A nanobody against a cohesin domain-containing protein

The starting design is a 112-residue nanobody that lies across the strands of its target, a cohesin domain-containing protein from an uncultured Gemmatimonadota bacterium. All structures and binding changes here are computed, and none has been confirmed by measurement.

Target: MSITSFWHKTPRLRAARLLLAASVLALGACTDKGDSVAGIPRGAADGLYPQIVVSGAASTADLKLSLLRKPAGVMLGSYQGELSYDPAVLTLEQSSLPAGVEGVVNDEVAGKVRFVASAVEGVGEVPLLSIRFARRGAVDSKSFAVSFEEVSAAEDFTDLTPLVYGGAPAVSVTSR

Starting nanobody: EVQLVESGGGLVQAGGSLRLSCVASGISLKHKILAWYRQPPGNERDWVATIVHKGTLDADSVKGRFTVSRDNAKNTLYLQMNSLEPEDTATYYCWDYKNKIWGQGTLVTVSS

Folding the sequences together gives this model.
Amino acid sequence: MSITSFWHKTPRLRAARLLLAASVLALGACTDKGDSVAGIPRGAADGLYPQIVVSGAASTADLKLSLLRKPAGVMLGSYQGELSYDPAVLTLEQSSLPAGVEGVVNDEVAGKVRFVASAVEGVGEVPLLSIRFARRGAVDSKSFAVSFEEVSAAEDFTDLTPLVYGGAPAVSVTSR
Amino acid sequence: EVQLVESGGGLVQAGGSLRLSCVASGISLKHKILAWYRQPPGNERDWVATIVHKGTLDADSVKGRFTVSRDNAKNTLYLQMNSLEPEDTATYYCWDYKNKIWGQGTLVTVSS
Repeated sequence: MSITSFWHKTPRLRAARLLLAASVLALGACTDKGDSVAGIPRGAADGLYPQIVVSGAASTADLKLSLLRKPAGVMLGSYQGELSYDPAVLTLEQSSLPAGVEGVVNDEVAGKVRFVASAVEGVGEVPLLSIRFARRGAVDSKSFAVSFEEVSAAEDFTDLTPLVYGGAPAVSVTSR
Repeated sequence: EVQLVESGGGLVQAGGSLRLSCVASGISLKHKILAWYRQPPGNERDWVATIVHKGTLDADSVKGRFTVSRDNAKNTLYLQMNSLEPEDTATYYCWDYKNKIWGQGTLVTVSS
């Protein structure tokens, strides 16, 4: 079964299943095509791509963390990770997981947000973590980092962690 | 009916170790999201540690000292507690996030 066929097949009413990763690596290695999707590097292999989007005003920043799918349609059953932020210029005020997701966010240490979560029906392409910060200074893409320790597919909990892009996450900052 | 039963609490000297168990009946714990909480005397319940499919997350007050784990064959959640301190004195509860069920608790007393 090709990974592309699996991901194409699954609209919002049925969970996509990721059965095997090997075909994805072979396909990604063979392409130099230049089309990019926001948050996914040009010519990237099939996989999961961390994205951080930050918006806000002079005294606030709102962060949304997502895990983009190439191709789209992969539903997540569980995920665990850590987000780092610059505590010299940001103070965390609130953090939350998406609706329908059960889990915990540990934000007790300044500069680090650790999270673990699960969803019975799976999590689609919605933000996996949302944070409101008070902002005391300038922020840019270097103010944030994220790593995922574990990611599993919905339903059968197939390990998707090897498909998570290991390079720098896409970070978009639009604070004024 | 879903039930969670904790055991393994007791009196231990500071620096000691205990292993708590939470045996489930009426559900399988496999892939479930589960937690340990504790209630110090006269206080509210505080989160200790959570386990999902393979991932775990600990409160910073217990990081490096406590380990949550699950044995699917025994349908049991564990909390291995090392380097215990008097501040760890509490009744320990397991929690099933999905069914919103607490166990009855097991008392841990850490003497100085």

Residues are numbered sequentially along each chain, without an antibody scheme. CDR2 supplies much of the interface, with Thr50, Val52 and Leu57 gathered around the target's Val116. In CDR1, His31 touches target Phe157 and Ile33 rests on target Glu102, Gly103 and Ser118, while CDR3's Tyr97 also meets Glu102. From the framework, Trp47 covers target Val104 and Asn106, and Asp60 forms a salt bridge with target Arg114. Each variant is compared with its parent, the best design up to that point.

Tyr97Met, in CDR3, is in a word worse, and by a wide predicted margin. Methionine still lies against target Glu102, so the contacts explain little, though a flexible chain may be a poor substitute for a flat ring.

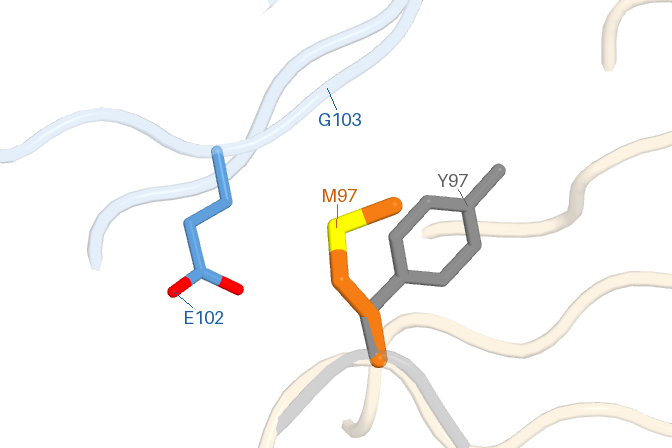
Tyr97Met near target Glu102 and Gly103, with the old binder overlaid on the new pose, the old side chain gray, the new orange and target residues blue. In every panel, a dashed line is a polar contact in that particular model; some don't hold up in repeat predictions, and the text doesn't count them.

For Thr50Asn with Leu57Tyr, the computed verdict is a large loss. Both CDR2 residues pack against target Val104 and Val116 in the parent, but the variant cannot be placed reliably. Polarity or bulk could disturb this nonpolar patch, and the two effects cannot be separated.

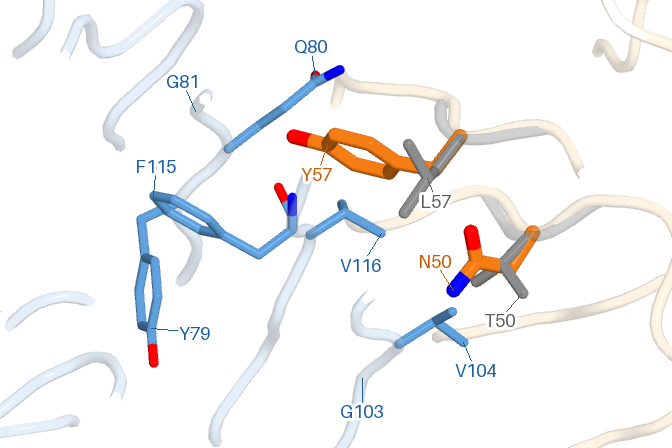
Thr50Asn and Leu57Tyr overlaid on the parent's pose, near target Val104, Phe115 and Val116.

With Lys54Leu and Gly55Arg in CDR2, predicted binding falls sharply, and no dependable pose emerges. The pair removes a positive charge beside target Glu150 and puts a long side chain where glycine only grazes target Gln80 and Val116. Either might be responsible.

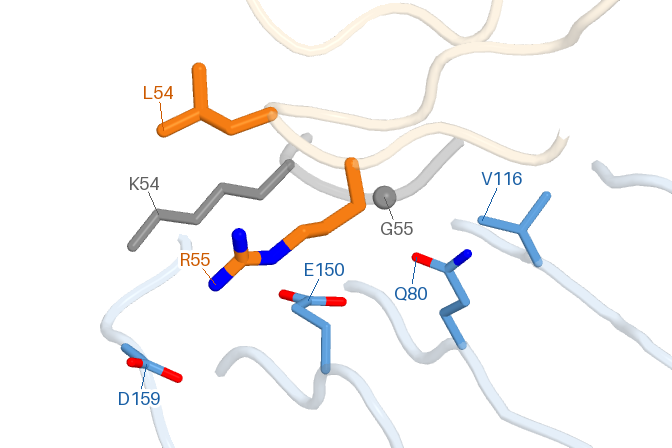
Lys54Leu and Gly55Arg with target Gln80, Val116, Glu150 and Asp159.

Thr56Asn, also in CDR2, brings a predicted gain of affinity and becomes the parent. Both residues hydrogen-bond to target Gln80 through their backbone, and the binder's Lys98 loses contact with target Val120. Neither observation accounts for the gain.

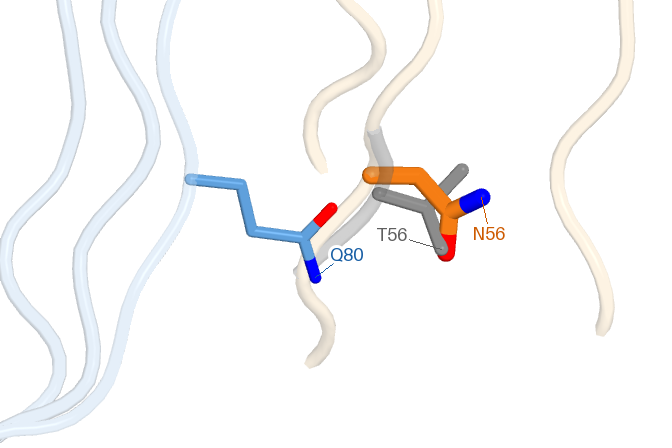
Thr56Asn beside target Gln80.

The Val52Tyr form is expected to perform worse than the parent and is set aside. Valine sits on target Val116, Ala117 and Ser118. Tyrosine keeps Val116, reaches Ser78 and hydrogen-bonds to Gln80 and Glu150. Giving up Ala117 and Ser118 may cost more than those bonds return.

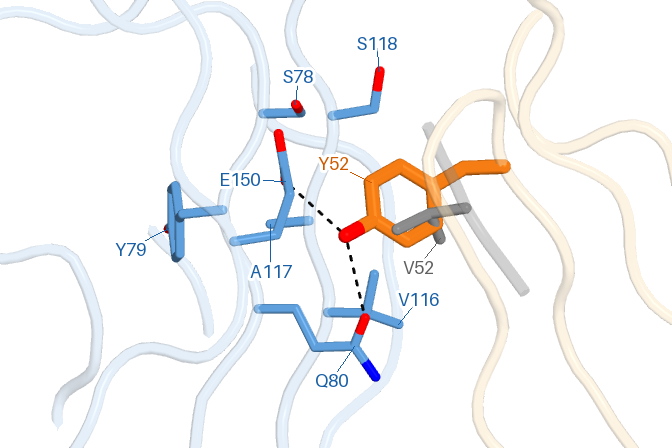
Val52Tyr among target Ser78, Gln80, Val116, Ala117, Ser118 and Glu150.

I would sum up the prediction for Val52Thr with Lys54Ser as much worse. The pose becomes uncertain. Threonine brings a hydroxyl to valine's nonpolar seat, and serine cannot replace the salt bridge Lys54 makes to target Asp159 in this parent, but neither is tested alone.

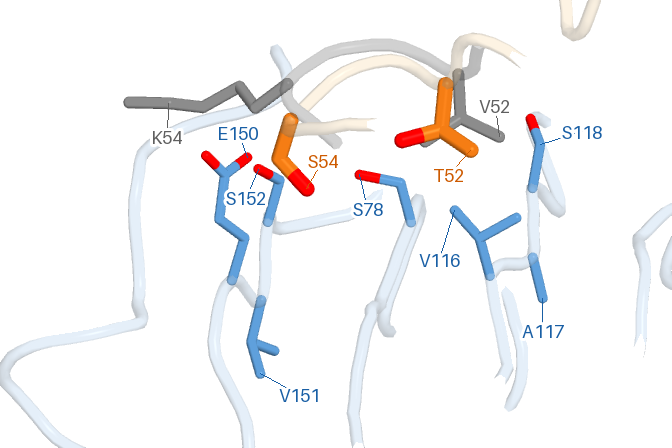
Val52Thr and Lys54Ser overlaid on the parent's pose, near target Val116, Ser118 and Glu150.

For Ile33Met with Val52Tyr, the computed verdict is a gain, and both are carried forward. Tyr52 again bonds to target Gln80 and Glu150, while Met33 keeps isoleucine's contacts with target Glu102 and Ser118 and adds Gly103 and Ala117. The binder's Lys54 gains a hydrogen bond to the backbone of target Phe157, although His31 and Thr50 lose packing. Since Tyr52 alone is unfavorable, methionine makes the difference, plausibly by covering the surface that valine vacates. Its value without tyrosine is unknown.

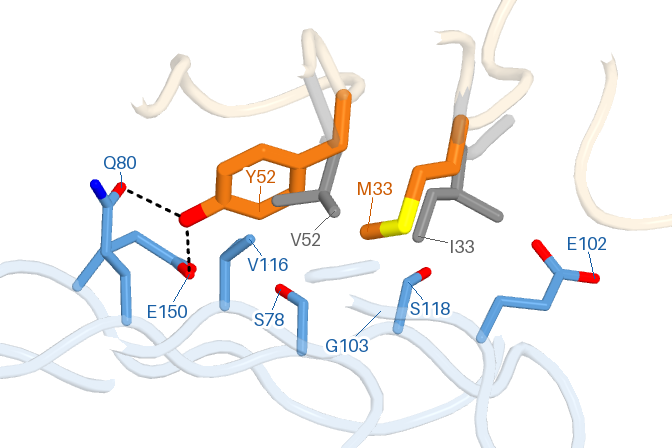
Ile33Met and Val52Tyr with target Gln80, Glu102, Gly103, Val116, Ser118 and Glu150.

With Lys54Tyr in place, modelled binding drops steeply. Tyrosine keeps the contacts with target Glu150 and Phe157, including the hydrogen bond, and adds Ser152. What goes is the positive charge, which probably matters near the target's acidic Glu150 and Asp159.

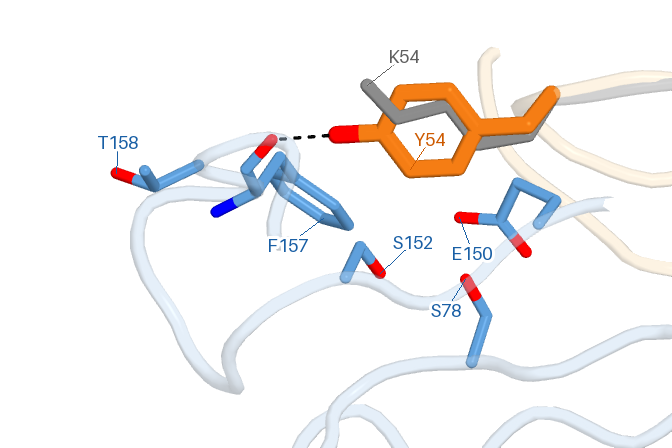
Lys54Tyr near target Glu150, Ser152 and Phe157, with the old binder overlaid on the new pose.

Tyr52Phe with Leu57Ile gives a large predicted loss of affinity and no trustworthy pose. Phenylalanine lacks the hydroxyl for bonding to target Gln80 and Glu150, and isoleucine moves a branch closer to the backbone over target Arg114, Phe115 and Val116. Both changes are small, and either could be at fault.

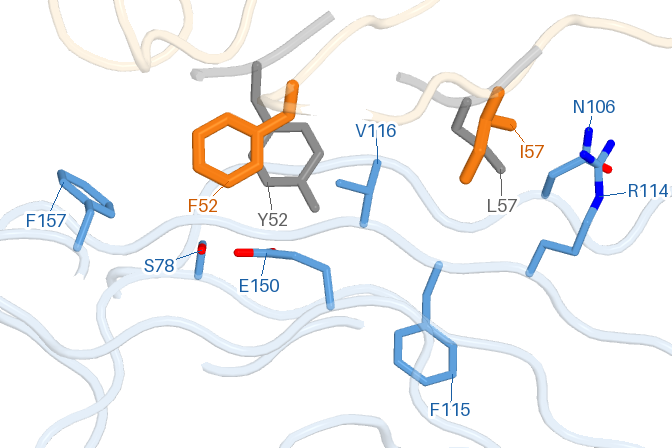
Tyr52Phe and Leu57Ile with target Ser78, Arg114, Phe115, Val116 and Glu150.

The Leu57Met form is predicted to outperform the parent and replaces it. Methionine touches the same target residues, Arg114, Phe115 and Val116, so the contacts offer no explanation. An unbranched, flexible chain may simply settle better along this strand.

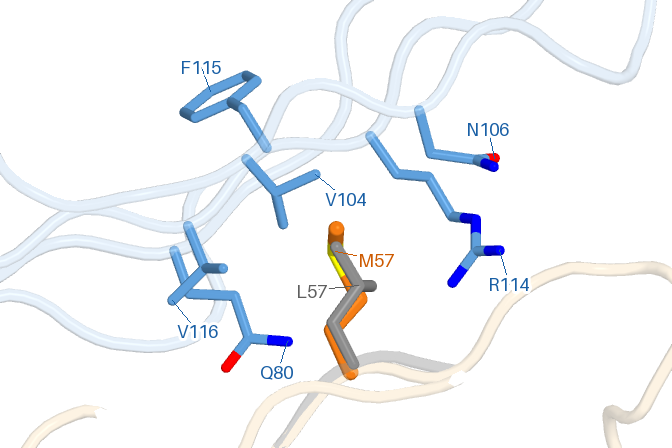
Leu57Met beside target Arg114, Phe115 and Val116.

Put briefly, Tyr52Ile is predicted to be far worse. Isoleucine keeps target Val116 and Glu150 but loses Ser78, Gln80 and tyrosine's hydrogen bonds. The loop's contacts also shift, with the binder's His53 taking over the bond to target Phe157 from Lys54. A short nonpolar chain seems unable to span this site.

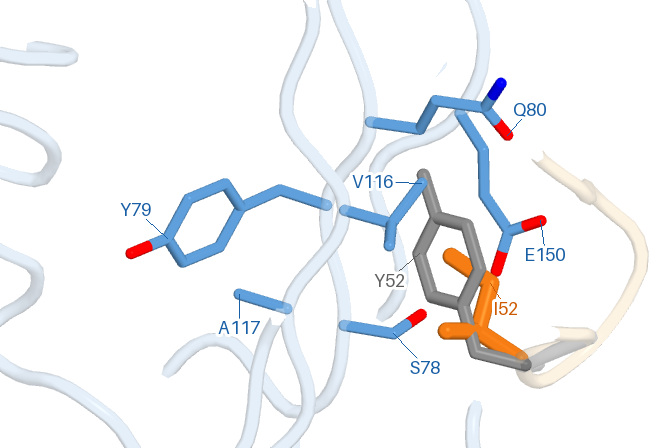
Tyr52Ile near target Ser78, Gln80, Val116 and Glu150, with the old binder overlaid on the new pose.

On Met33Phe, the computed verdict is a heavy loss. The ring retains all of methionine's partners and adds target Val116, so contact is not lacking. I suspect a rigid ring fits the surface over target Gly103 and Ala117 less comfortably.

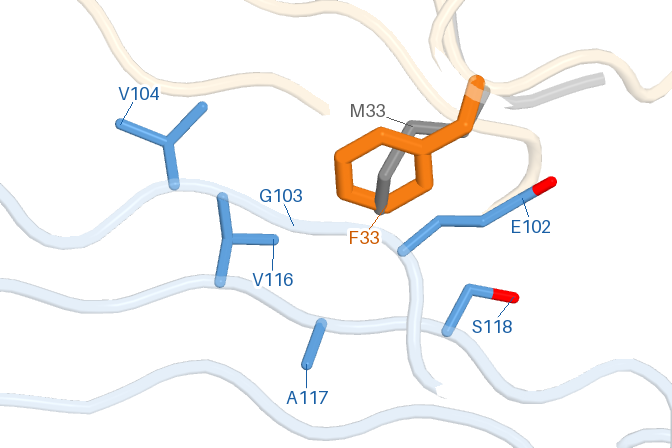
Met33Phe among target Glu102, Gly103, Val116, Ala117 and Ser118.

With Tyr52Leu, expected binding falls a long way. Leucine reaches target Gln80, Val116 and Glu150, but its side chain cannot hydrogen-bond, and the binder's Lys54 again loses its hold on target Phe157. Nonpolar packing alone appears insufficient.

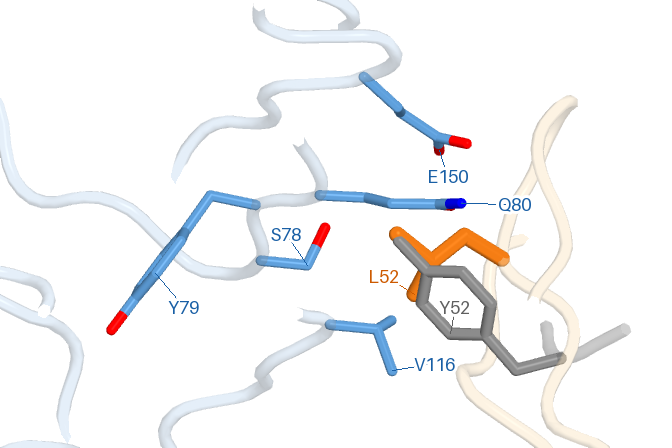
Tyr52Leu with target Ser78, Gln80, Val116 and Glu150.

The reversion Asn56Thr leaves predicted affinity about the same, so the parent keeps asparagine. The backbone bond to target Gln80 persists with either residue, and asparagine's earlier advantage is not evident in this background.

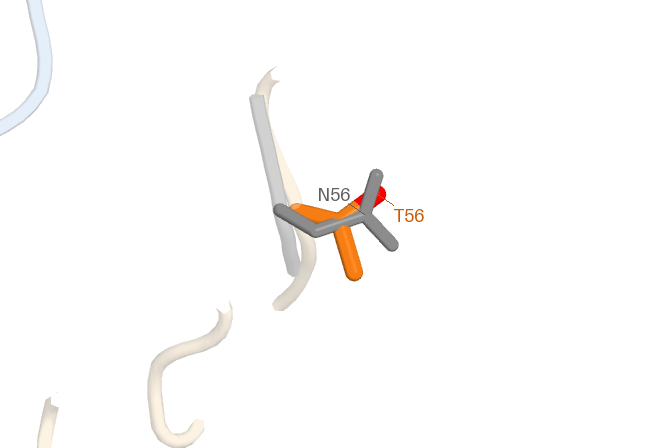
Asn56Thr, with no target residue close enough to be drawn.

The Lys98Asn form, altered in CDR3, is expected to perform worse than the parent. Lysine only brushes target Glu102, and asparagine makes no lasting contact. Losing a positive charge near that glutamate may hurt, even though the binder's Lys100 now forms a salt bridge to it.

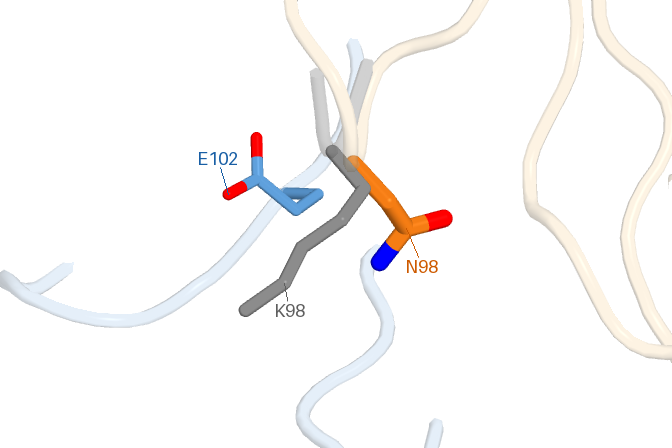
Lys98Asn near target Glu102, with the old binder overlaid on the new pose.

My summary of the prediction for Tyr52Thr with Tyr97Pro is much worse. Threonine only skims the target around Val116 and Glu150, without tyrosine's hydrogen bonds, and proline keeps target Glu102 but loses Gly103. The pose shifts and the binder's Lys54 leaves target Phe157. The blame cannot be divided between the mutations.

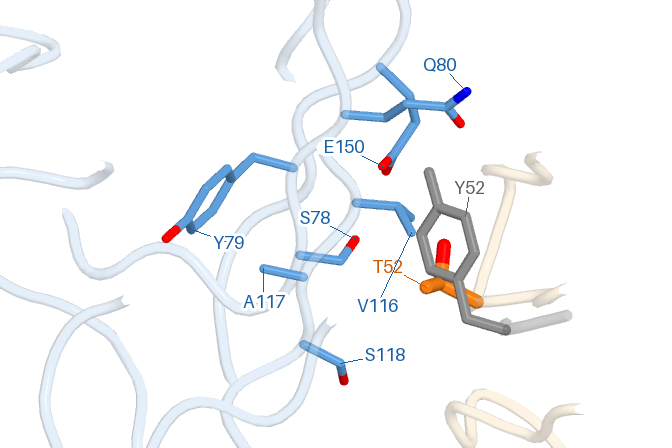
Tyr52Thr near target Ser78, Gln80, Val116 and Glu150.

For Tyr52Arg, the computed verdict is a large loss. Arginine hydrogen-bonds to target Gln80, packs against Val116 and forms a salt bridge with Glu150, yet the Ser78 contact goes, as does the bond from the binder's Lys54 to target Phe157. Polar partners are apparently not enough, which suggests that tyrosine's ring shape matters too.

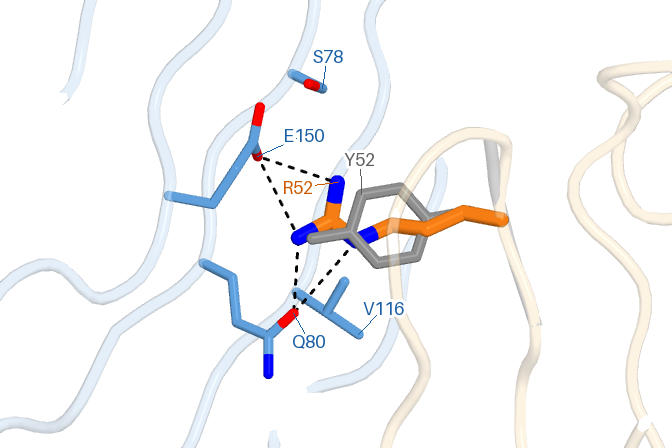
Tyr52Arg near target Ser78, Gln80, Val116 and Glu150, with the old binder overlaid on the new pose.

With Thr50Met in place, predicted binding falls sharply. Threonine hardly meets target Val104 and Val116, whereas methionine packs against both. The contacts do not explain the loss, though the longer chain may crowd its neighbors.

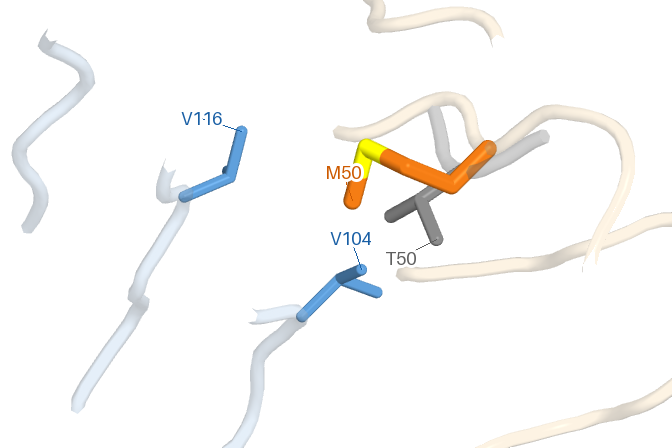
Thr50Met beside target Val104 and Val116.

The best design overall carries Ile33Met, Val52Tyr, Thr56Asn and Leu57Met. It is predicted to bind far better than the starting nanobody, and its interface is modelled with confidence.

Final nanobody: EVQLVESGGGLVQAGGSLRLSCVASGISLKHKMLAWYRQPPGNERDWVATIYHKGNMDADSVKGRFTVSRDNAKNTLYLQMNSLEPEDTATYYCWDYKNKIWGQGTLVTVSS

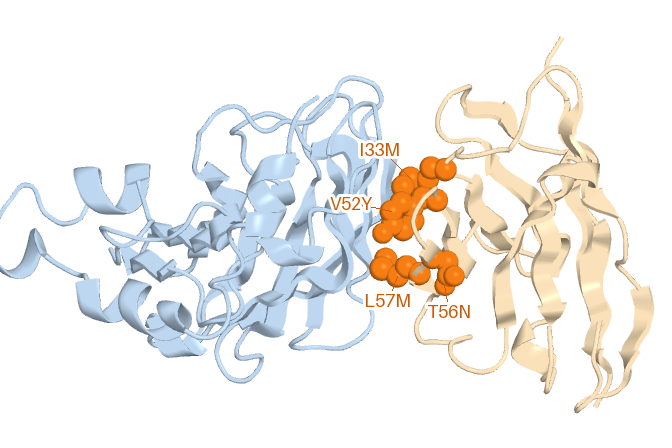
The final complex, with the target pale blue, the binder pale orange and the side chains that differ from the start as orange spheres.

The predictions favor a binder that covers the target's strands around Val116 and meets their polar edge with a well-fitted ring. At binder position 52 that means tyrosine, bonded to target Gln80 and Glu150, provided methionine at 33 accompanies it over target Gly103, Ala117 and Ser118. Methionine is also preferred at 57, along target Arg114 to Val116. Lysine suits 54, near target Glu150 and Phe157, while Tyr97 and Lys98 are worth keeping by target Glu102. Position 56 works through its backbone and accepts asparagine or threonine. Framework Trp47 and Asp60 contribute contacts in both the starting and final designs but are never varied.

The models argue against aliphatic or arginine replacements for Tyr52, an aromatic ring at 33 or 54, and lengthening Thr50 to methionine. Several of these add contacts and still lower predicted affinity, so shape, charge and the fit between neighboring side chains appear to matter more here than touching more of the target.